# Tuning a helical minibinder against an actinomycete proteasome ATPase

The target, a proteasome ATPase from Actinomycetes (possibly only part of the protein): MAAHDDDMNRGIRPGRGSDDPAGQIAYLEQEIAVLRRKLADSPRHTRILEERIVELQTNLAGVSAQNERLANTLREARDQIVALKEEVDRLAQPPAGFGVFLTANEDGTADIFTGAANSG

The starting design, an 82-residue minibinder: SERLERAKKMAKKLRDRVEEELDYFDDPIEERFKENLSDDDEDAEEILALLQRRKELKELLEEAYEELEEILEEIDEQIEAQ

Predicted complex (target, then binder):
Amino acid sequence: MAAHDDDMNRGIRPGRGSDDPAGQIAYLEQEIAVLRRKLADSPRHTRILEERIVELQTNLAGVSAQNERLANTLREARDQIVALKEEVDRLAQPPAGFGVFLTANEDGTADIFTGAANSG
Amino acid sequence: SERLERAKKMAKKLRDRVEEELDYFDDPIEERFKENLSDDDEDAEEILALLQRRKELKELLEEAYEELEEILEEIDEQIEAQ
Repeated sequence: MAAHDDDMNRGIRPGRGSDDPAGQIAYLEQEIAVLRRKLADSPRHTRILEERIVELQTNLAGVSAQNERLANTLREARDQIVALKEEVDRLAQPPAGFGVFLTANEDGTADIFTGAANSG
Repeated sequence: SERLERAKKMAKKLRDRVEEELDYFDDPIEERFKENLSDDDEDAEEILALLQRRKELKELLEEAYEELEEILEEIDEQIEAQ
């Protein structure tokens, strides 16, 4: 019993097959046999896995497309918000003191009303 | 003024468009992903990143909605000041 501890590799035991190529081959053959039995049982299991893969791929594509749409909408909204803020700020500036004096000159006001005031 | 009324109409249209996109987030797509995810799934990291980006986009759209509400409030104040 105690001598077997030396044979069991005093370092690492990463699943038992690392010291012996024949043991590693046997491990892999056991894994293949398990997978082969699962395959032989299962056109139904294959169909279920395929349906799950398609559903995940469809959901991934859907979220990715939605993210692109939302990013585009956000970009457009931000551009228009900037434009709206600038327009509102221009309209909020009451002092056209320079313009007020110019419009009080002579009868330029009459020309302005004829061309601009309520033509709109 | 007529320019203020046009700005108000434009801001309302944009707000309504942003609101329509926010309503789209009521889709339970996150619940459908949770039904198909496992912690061991290598696709899980990609899926979670896409869901996180979707959440960030929603938050940014909510911020845009709030800015538009503030702009509309400013326009109404200017209209009343006239």

The site is a helical stretch of the target, from about Arg52 to Ala92. A hydrophobic stripe runs along it through Leu60, Val63, Leu70, Leu74, Ile81, Val88 and Leu91, with polar and charged residues alongside. The binder's helix 3 follows this stripe, helix 1 lies beside it, and helix 2 meets the end near target Val63.

Plausible as they may look, all structures and binding effects here are computed predictions, not measurements. Each trial mutates the parent, meaning the best design so far, and mutation names always refer to the binder.

## The middle of the site and its flanks

Trial 1 is L50T+R54S, in helix 3. Binder Leu50 packs against target Leu60 and has a backbone hydrogen bond with target Asn67, while binder Arg54 hydrogen-bonds to target Gln66. In a word, the prediction is "better", and this design becomes the parent. Thr50 keeps the leucine's contacts and adds target Val63, and Ser54 bonds to target Asn67 instead. Small side chains may let the helices sit together more snugly, though neither mutation can be credited alone.

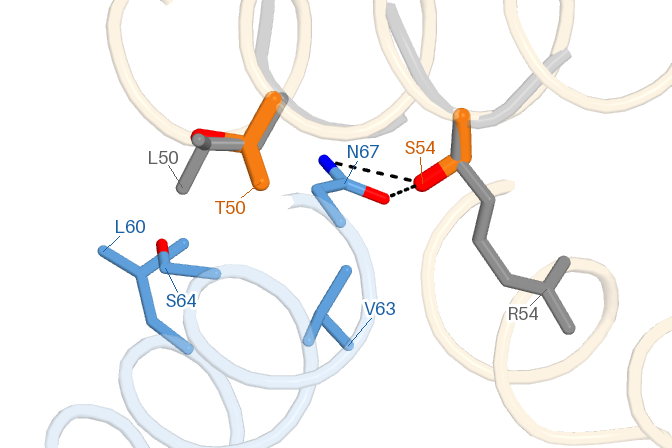
L50T+R54S near target Leu60, Val63, Ser64 and Asn67, with the old binder overlaid on the new pose; old side chains are gray, new ones orange and target residues blue. Only one of the repeated predictions is pictured each time, with dashes for its possible hydrogen bonds; the text follows the consensus of the predictions, so the two can differ.

Trial 2 is R32F+E67V. Binder Arg32 only grazes target Asn59, and binder Glu67 lies loosely by target Ile81 and Lys85. The mutant's complex is likely looser than the parent's. Phe32 rests on target Glu55, Leu56 and Asn59, and Val67 on target Ile81, but binder Phe33 loses target Val63. The new ring may disturb its neighbour, offsetting the added packing.

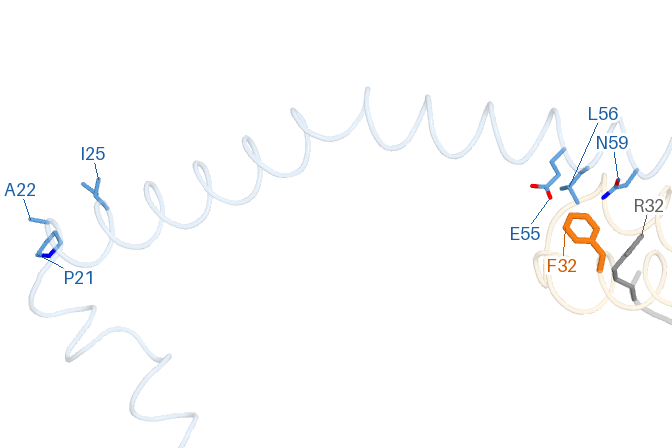
R32F beside target Glu55, Leu56 and Asn59.

Trial 3 is E35Q+R53V. Binder Glu35 has no lasting contact with the target, and binder Arg53 brushes target Asn67 and Ala71. For binding, the pair is predicted to be harmful. Gln35 stays out of contact and Val53 just reaches target Asn67, so the contacts explain little. Valine's poor fit to helices could contribute.

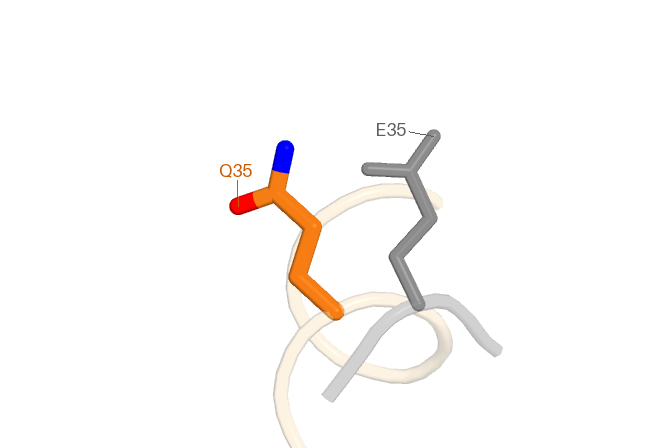
E35Q, with the old binder overlaid on the new pose and no target residue near enough to draw.

Trial 4 is A7E+L60F. Binder Ala7 skims target Leu84, and binder Leu60 packs against target Leu74. Predicted binding is diminished in this mutant. Phe60 keeps the same partner, while Glu7 presses against target Glu87. Repulsion between the carboxylates is a reasonable suspect, although the phenylalanine is not cleared.

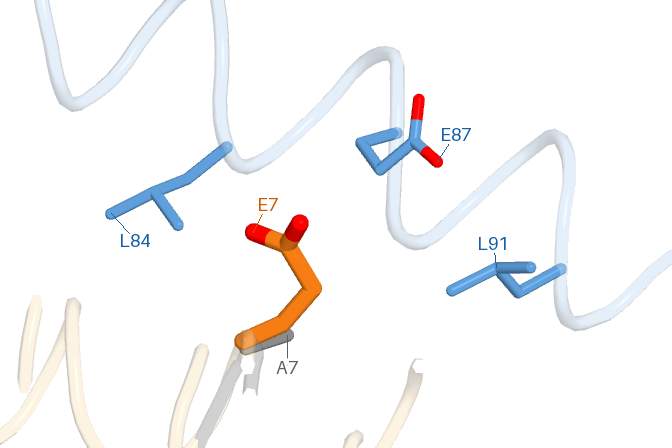
A7E beside target Leu84, Glu87 and Leu91.

Trial 5 is Y24G+E35A. Binder Tyr24 leans on target Gln66, and binder Glu35 makes no persistent contact. If the pair goes ahead, it should about match the parent, which therefore stays. Gly24 hardly reaches Gln66, and Ala35 remains off the interface. Binder Glu21 loses its salt bridge to target Arg69, but Ser54 and the Asp26 backbone gain hydrogen bonds to target Gln66, perhaps in compensation.

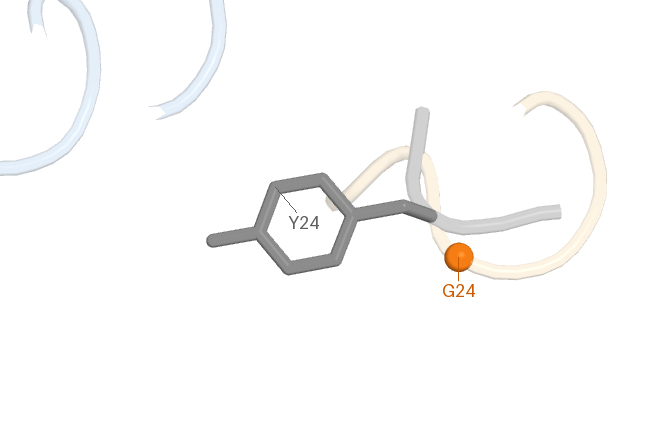
Y24G, with the old binder overlaid on the new pose and no target residue close enough to show.

Trial 6 is D41W+S54A. In this parent, binder Asp41 has no stable partner on the target, and binder Ser54 hydrogen-bonds to target Asn67. The one-word forecast is "worse". Trp41 packs against target Ile53 and Leu56, but Ala54 has no hydroxyl to bond with, and binder Phe33 slips off target Val63. These central losses may outweigh the packing gained at the edge.

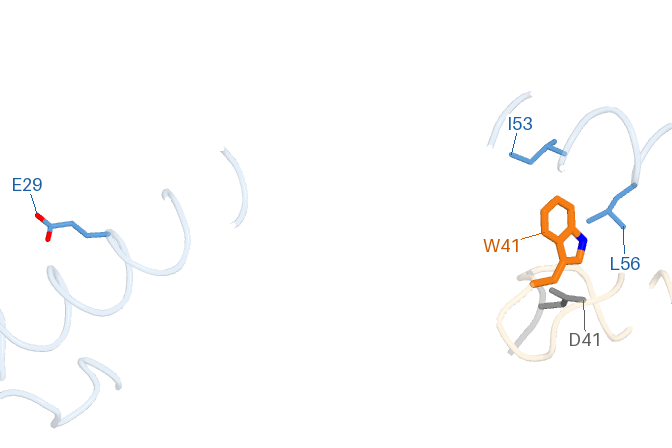
D41W with target Glu29, Ile53 and Leu56.

## Around target Ala92 and Val63

Trial 7 is Q78M, near the end of helix 3, where binder Gln78 rests on target Ala92. The resulting complex is likely tighter than the parent's, so the mutation is carried forward. Met78 covers target Leu91 as well as Ala92. Methionine is about as long as glutamine but nonpolar, which probably suits this greasy patch.

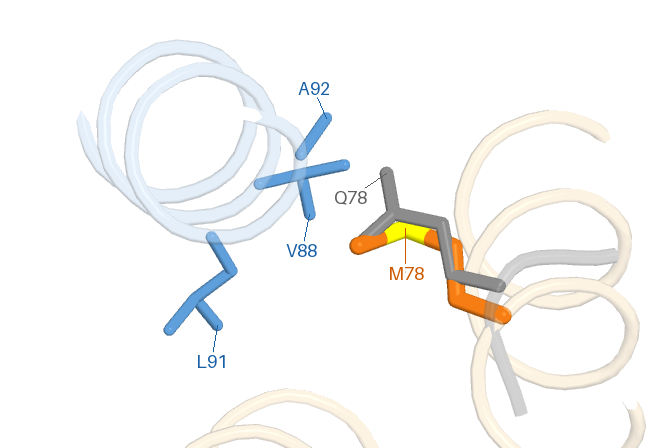
Q78M next to target Val88, Leu91 and Ala92.

Trial 8 is I29Q, in helix 2, where binder Ile29 packs against target Val63. The mutation is predicted to benefit binding, and it joins the parent. Gln29 itself holds no steady contact, and binder Asp41 loses a salt bridge it makes to target Arg52 in the previous parent. However, binder Pro28 takes over Val63, while binder Phe25 and the Asp26 backbone engage target Gln66. The gain seems to come indirectly, as the neighbouring loop settles onto the target.

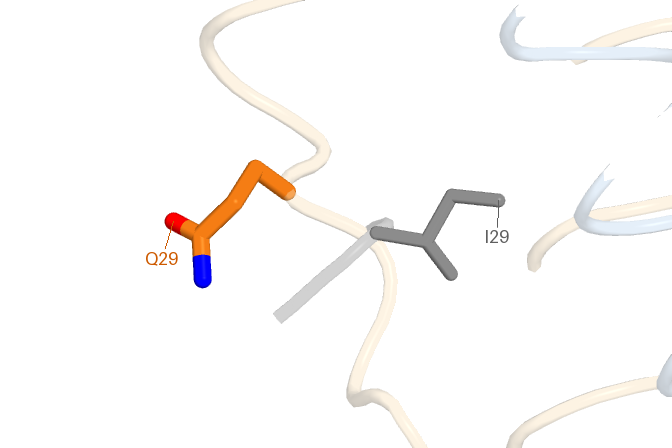
I29Q, with the old binder overlaid on the new pose and no target residue within drawing range.

## Helix 3 along the hydrophobic stripe

Trial 9 is D43K+L60E. Binder Asp43 has no regular contact, and binder Leu60 sits on target Leu74. With both in place, the design is expected to be level with the parent, so it is not adopted. Lys43 grazes target Leu60. Glu60 still packs against target Leu74 and adds a salt bridge to target Arg78, which may just repay the cost of putting a charge beside the stripe.

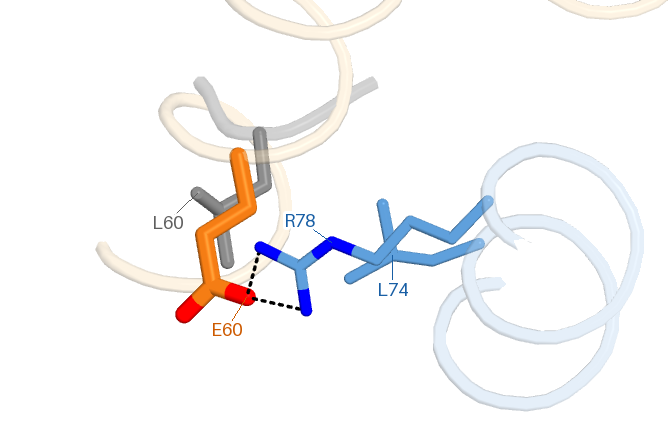
L60E with target Leu74 and Arg78.

Trial 10 is R53F+E67R. Binder Arg53 lightly meets target Asn67 and Ala71, while binder Glu67 now packs against target Ile81 and forms a salt bridge with target Lys85. Predicted binding is preserved, and the parent stands. Phe53 rests on target Asn67. Arg67 brings a like charge near Lys85, but binder Glu74 leaves target Val88 and pairs with the lysine, possibly cushioning the charge reversal.

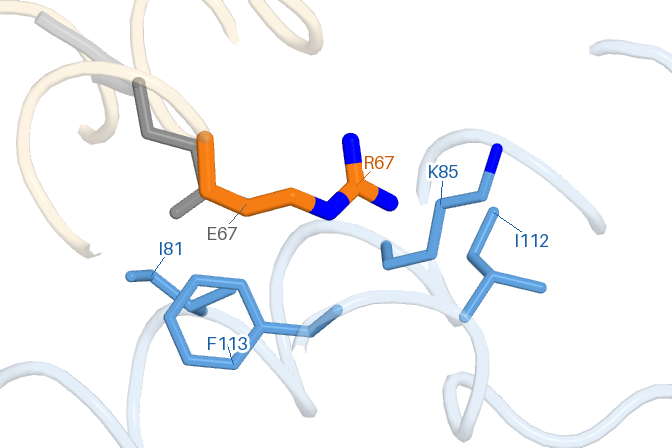
E67R near target Ile81 and Lys85.

Trial 11 is N36V+S54N. Binder Asn36 hydrogen-bonds to target Arg52 and packs against target Leu56, and binder Ser54 bonds to target Asn67. Put briefly, the prediction is "far worse". Val36 keeps only Leu56, and Asn54 switches to target Gln66. The backbone bonds from binder Asp26 to target Gln66 and binder Thr50 to target Asn67 disappear, as does binder Phe33's contact with target Leu60. The larger asparagine may disrupt this polar network, though the valine could share the blame.

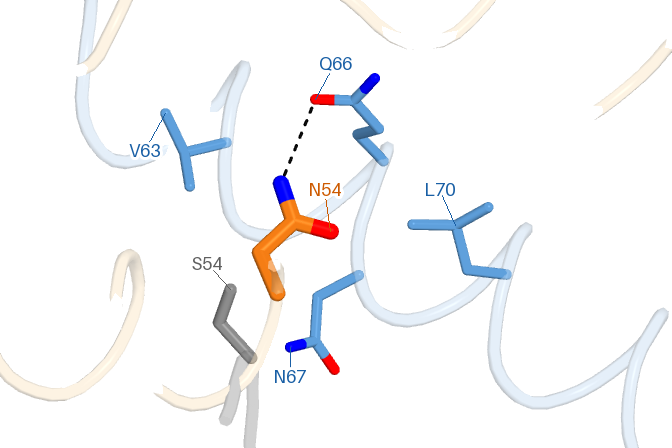
S54N among target Val63, Gln66, Asn67 and Leu70.

Trial 12 is L60M+L68I. Binder Leu60 contacts target Leu74, and binder Leu68 contacts target Ile81. The complex is likely no tighter or looser than the parent's, and neither mutation is kept. Both new residues retain the old partners, as one might expect when similar hydrophobic side chains are exchanged.

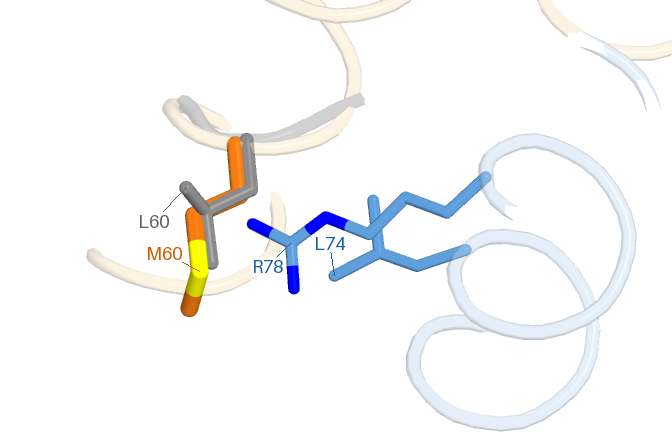
L60M by target Leu74 and Arg78.

Trial 13 is L68F alone, again replacing the leucine on target Ile81. For predicted binding it is inconsequential, and the parent remains. Phe68 spreads over target Ala77, Ile81 and Leu84, and binder Ile71 gains packing, but binder Leu14 loses target Ala77. The ring may largely be taking over surface that was already covered.

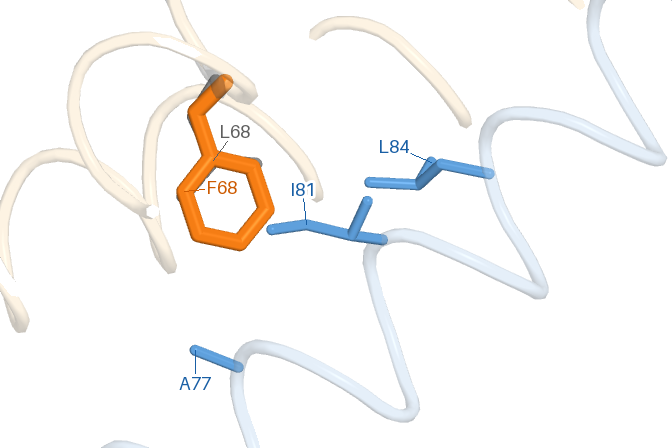
L68F against target Ala77, Ile81 and Leu84.

## Helices 1 and 2 and the charged margins

Trial 14 is L14G+F33L. Binder Leu14 packs against target Ala77 and Gln80, and binder Phe33 against target Leu56, Asn59 and Leu60. If these go ahead, the parent is predicted to be outperformed, so both are adopted. Gly14 scarcely meets Gln80, while Leu33 lies on target Asn59, Leu60 and Val63. Binder Gln29 now reaches target Asn59 and Gly62, and binder Glu46 reaches target Leu60, although binder Pro28 leaves Val63 and binder Asn36 loses its bond to target Arg52. Less bulk may let helix 2 seat better, but the mutations' effects cannot be separated.

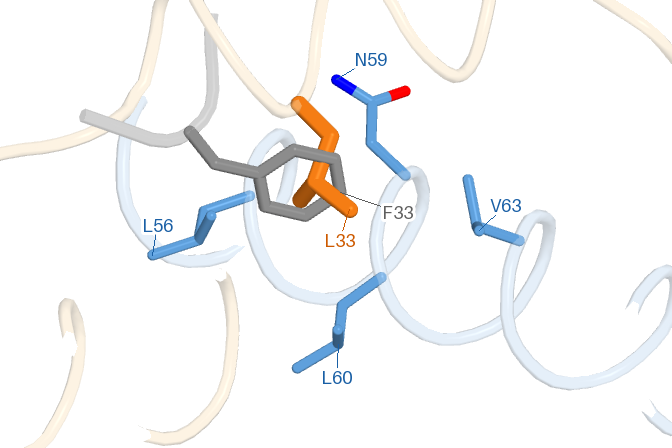
F33L with target Leu56, Asn59, Leu60 and Val63.

Trial 15 is D40F+E67D. Binder Asp40, in a loop, has no settled contact, and binder Glu67 packs against target Ile81 and pairs with target Lys85. The mutant's predicted binding is greatly diminished. Phe40 lands on target Arg52, Ile53 and Leu56, and binder Asp39 pairs with that arginine, but binder Gln29 leaves target Asn59. The shorter Asp67 keeps Ile81 and loses Lys85. Since trial 10 tolerates losing that bridge, a loop rearranged by the ring or aspartate's weak helix preference may also matter.

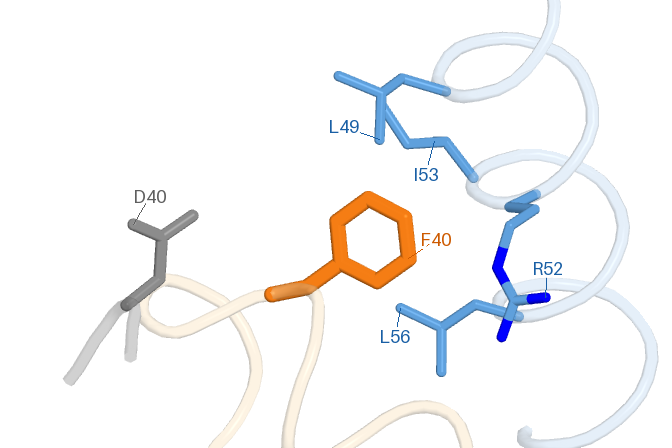
D40F by target Leu49, Arg52, Ile53 and Leu56, with the old binder overlaid on the new pose.

Trial 16 is E21A+E74R. Binder Glu21 forms a salt bridge with target Arg69 and packs against target Leu70 and Thr73, while binder Glu74 rests on target Val88. In a word, the prediction is "neutral", so the parent is retained. Ala21 keeps only Thr73, whereas Arg74 holds Val88 and pairs with target Asp89. One salt bridge may simply offset the other.

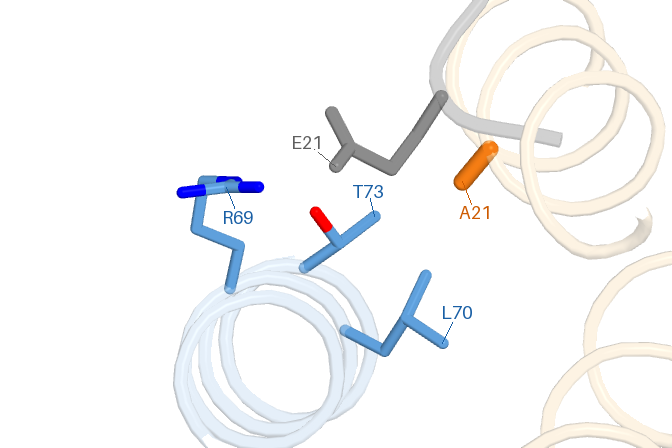
E21A near target Arg69, Leu70 and Thr73.

## What this target wants from a binder

The best design comes from trial 14 and carries L14G+I29Q+F33L+L50T+R54S+Q78M. It is predicted to bind far better than the starting design, with a confidently modelled interface.

Its sequence: SERLERAKKMAKKGRDRVEEELDYFDDPQEERLKENLSDDDEDAEEILATLQRSKELKELLEEAYEELEEILEEIDEMIEAQ

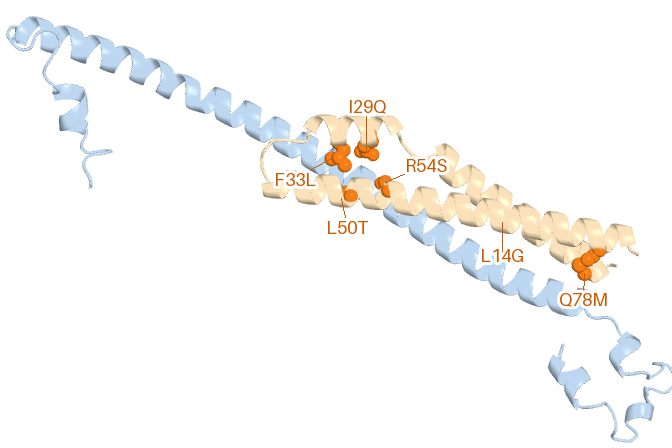
The whole final complex, with the target pale blue, the binder pale orange and side chains that differ from the start as orange spheres.

The predictions favor continuous nonpolar cover along the target's stripe. Binder Leu33 covers target Leu60 and Val63, binder Leu57 and Leu61 cover the region of target Leu70 and Leu74, and binder Leu68, Ile71 and Ile75 continue from target Ile81 to Val88. Over target Leu91 and Ala92, methionine is preferred to glutamine at binder position 78. Binder position 68 accepts several hydrophobic shapes, and position 60 tolerates methionine or glutamate in the combinations tried.

Around target Gln66 and Asn67, the models favor small hydroxyl-bearing side chains at binder positions 50 and 54, glutamine over isoleucine at 29, and a loop whose Asp26 backbone can bond to the target. Salt bridges to target Arg69 and Lys85 look replaceable when other polar contacts form.

The predictions argue against an acid at binder position 7 facing target Glu87, against replacing binder Ser54 with alanine or asparagine, and against added aromatics at binder positions 32, 40 and 41. Each warning comes from paired mutations and is provisional. Still, every design with one of those aromatics gains packing around target Leu56, loses a helix 2 contact nearer the centre, and is predicted to bind less well.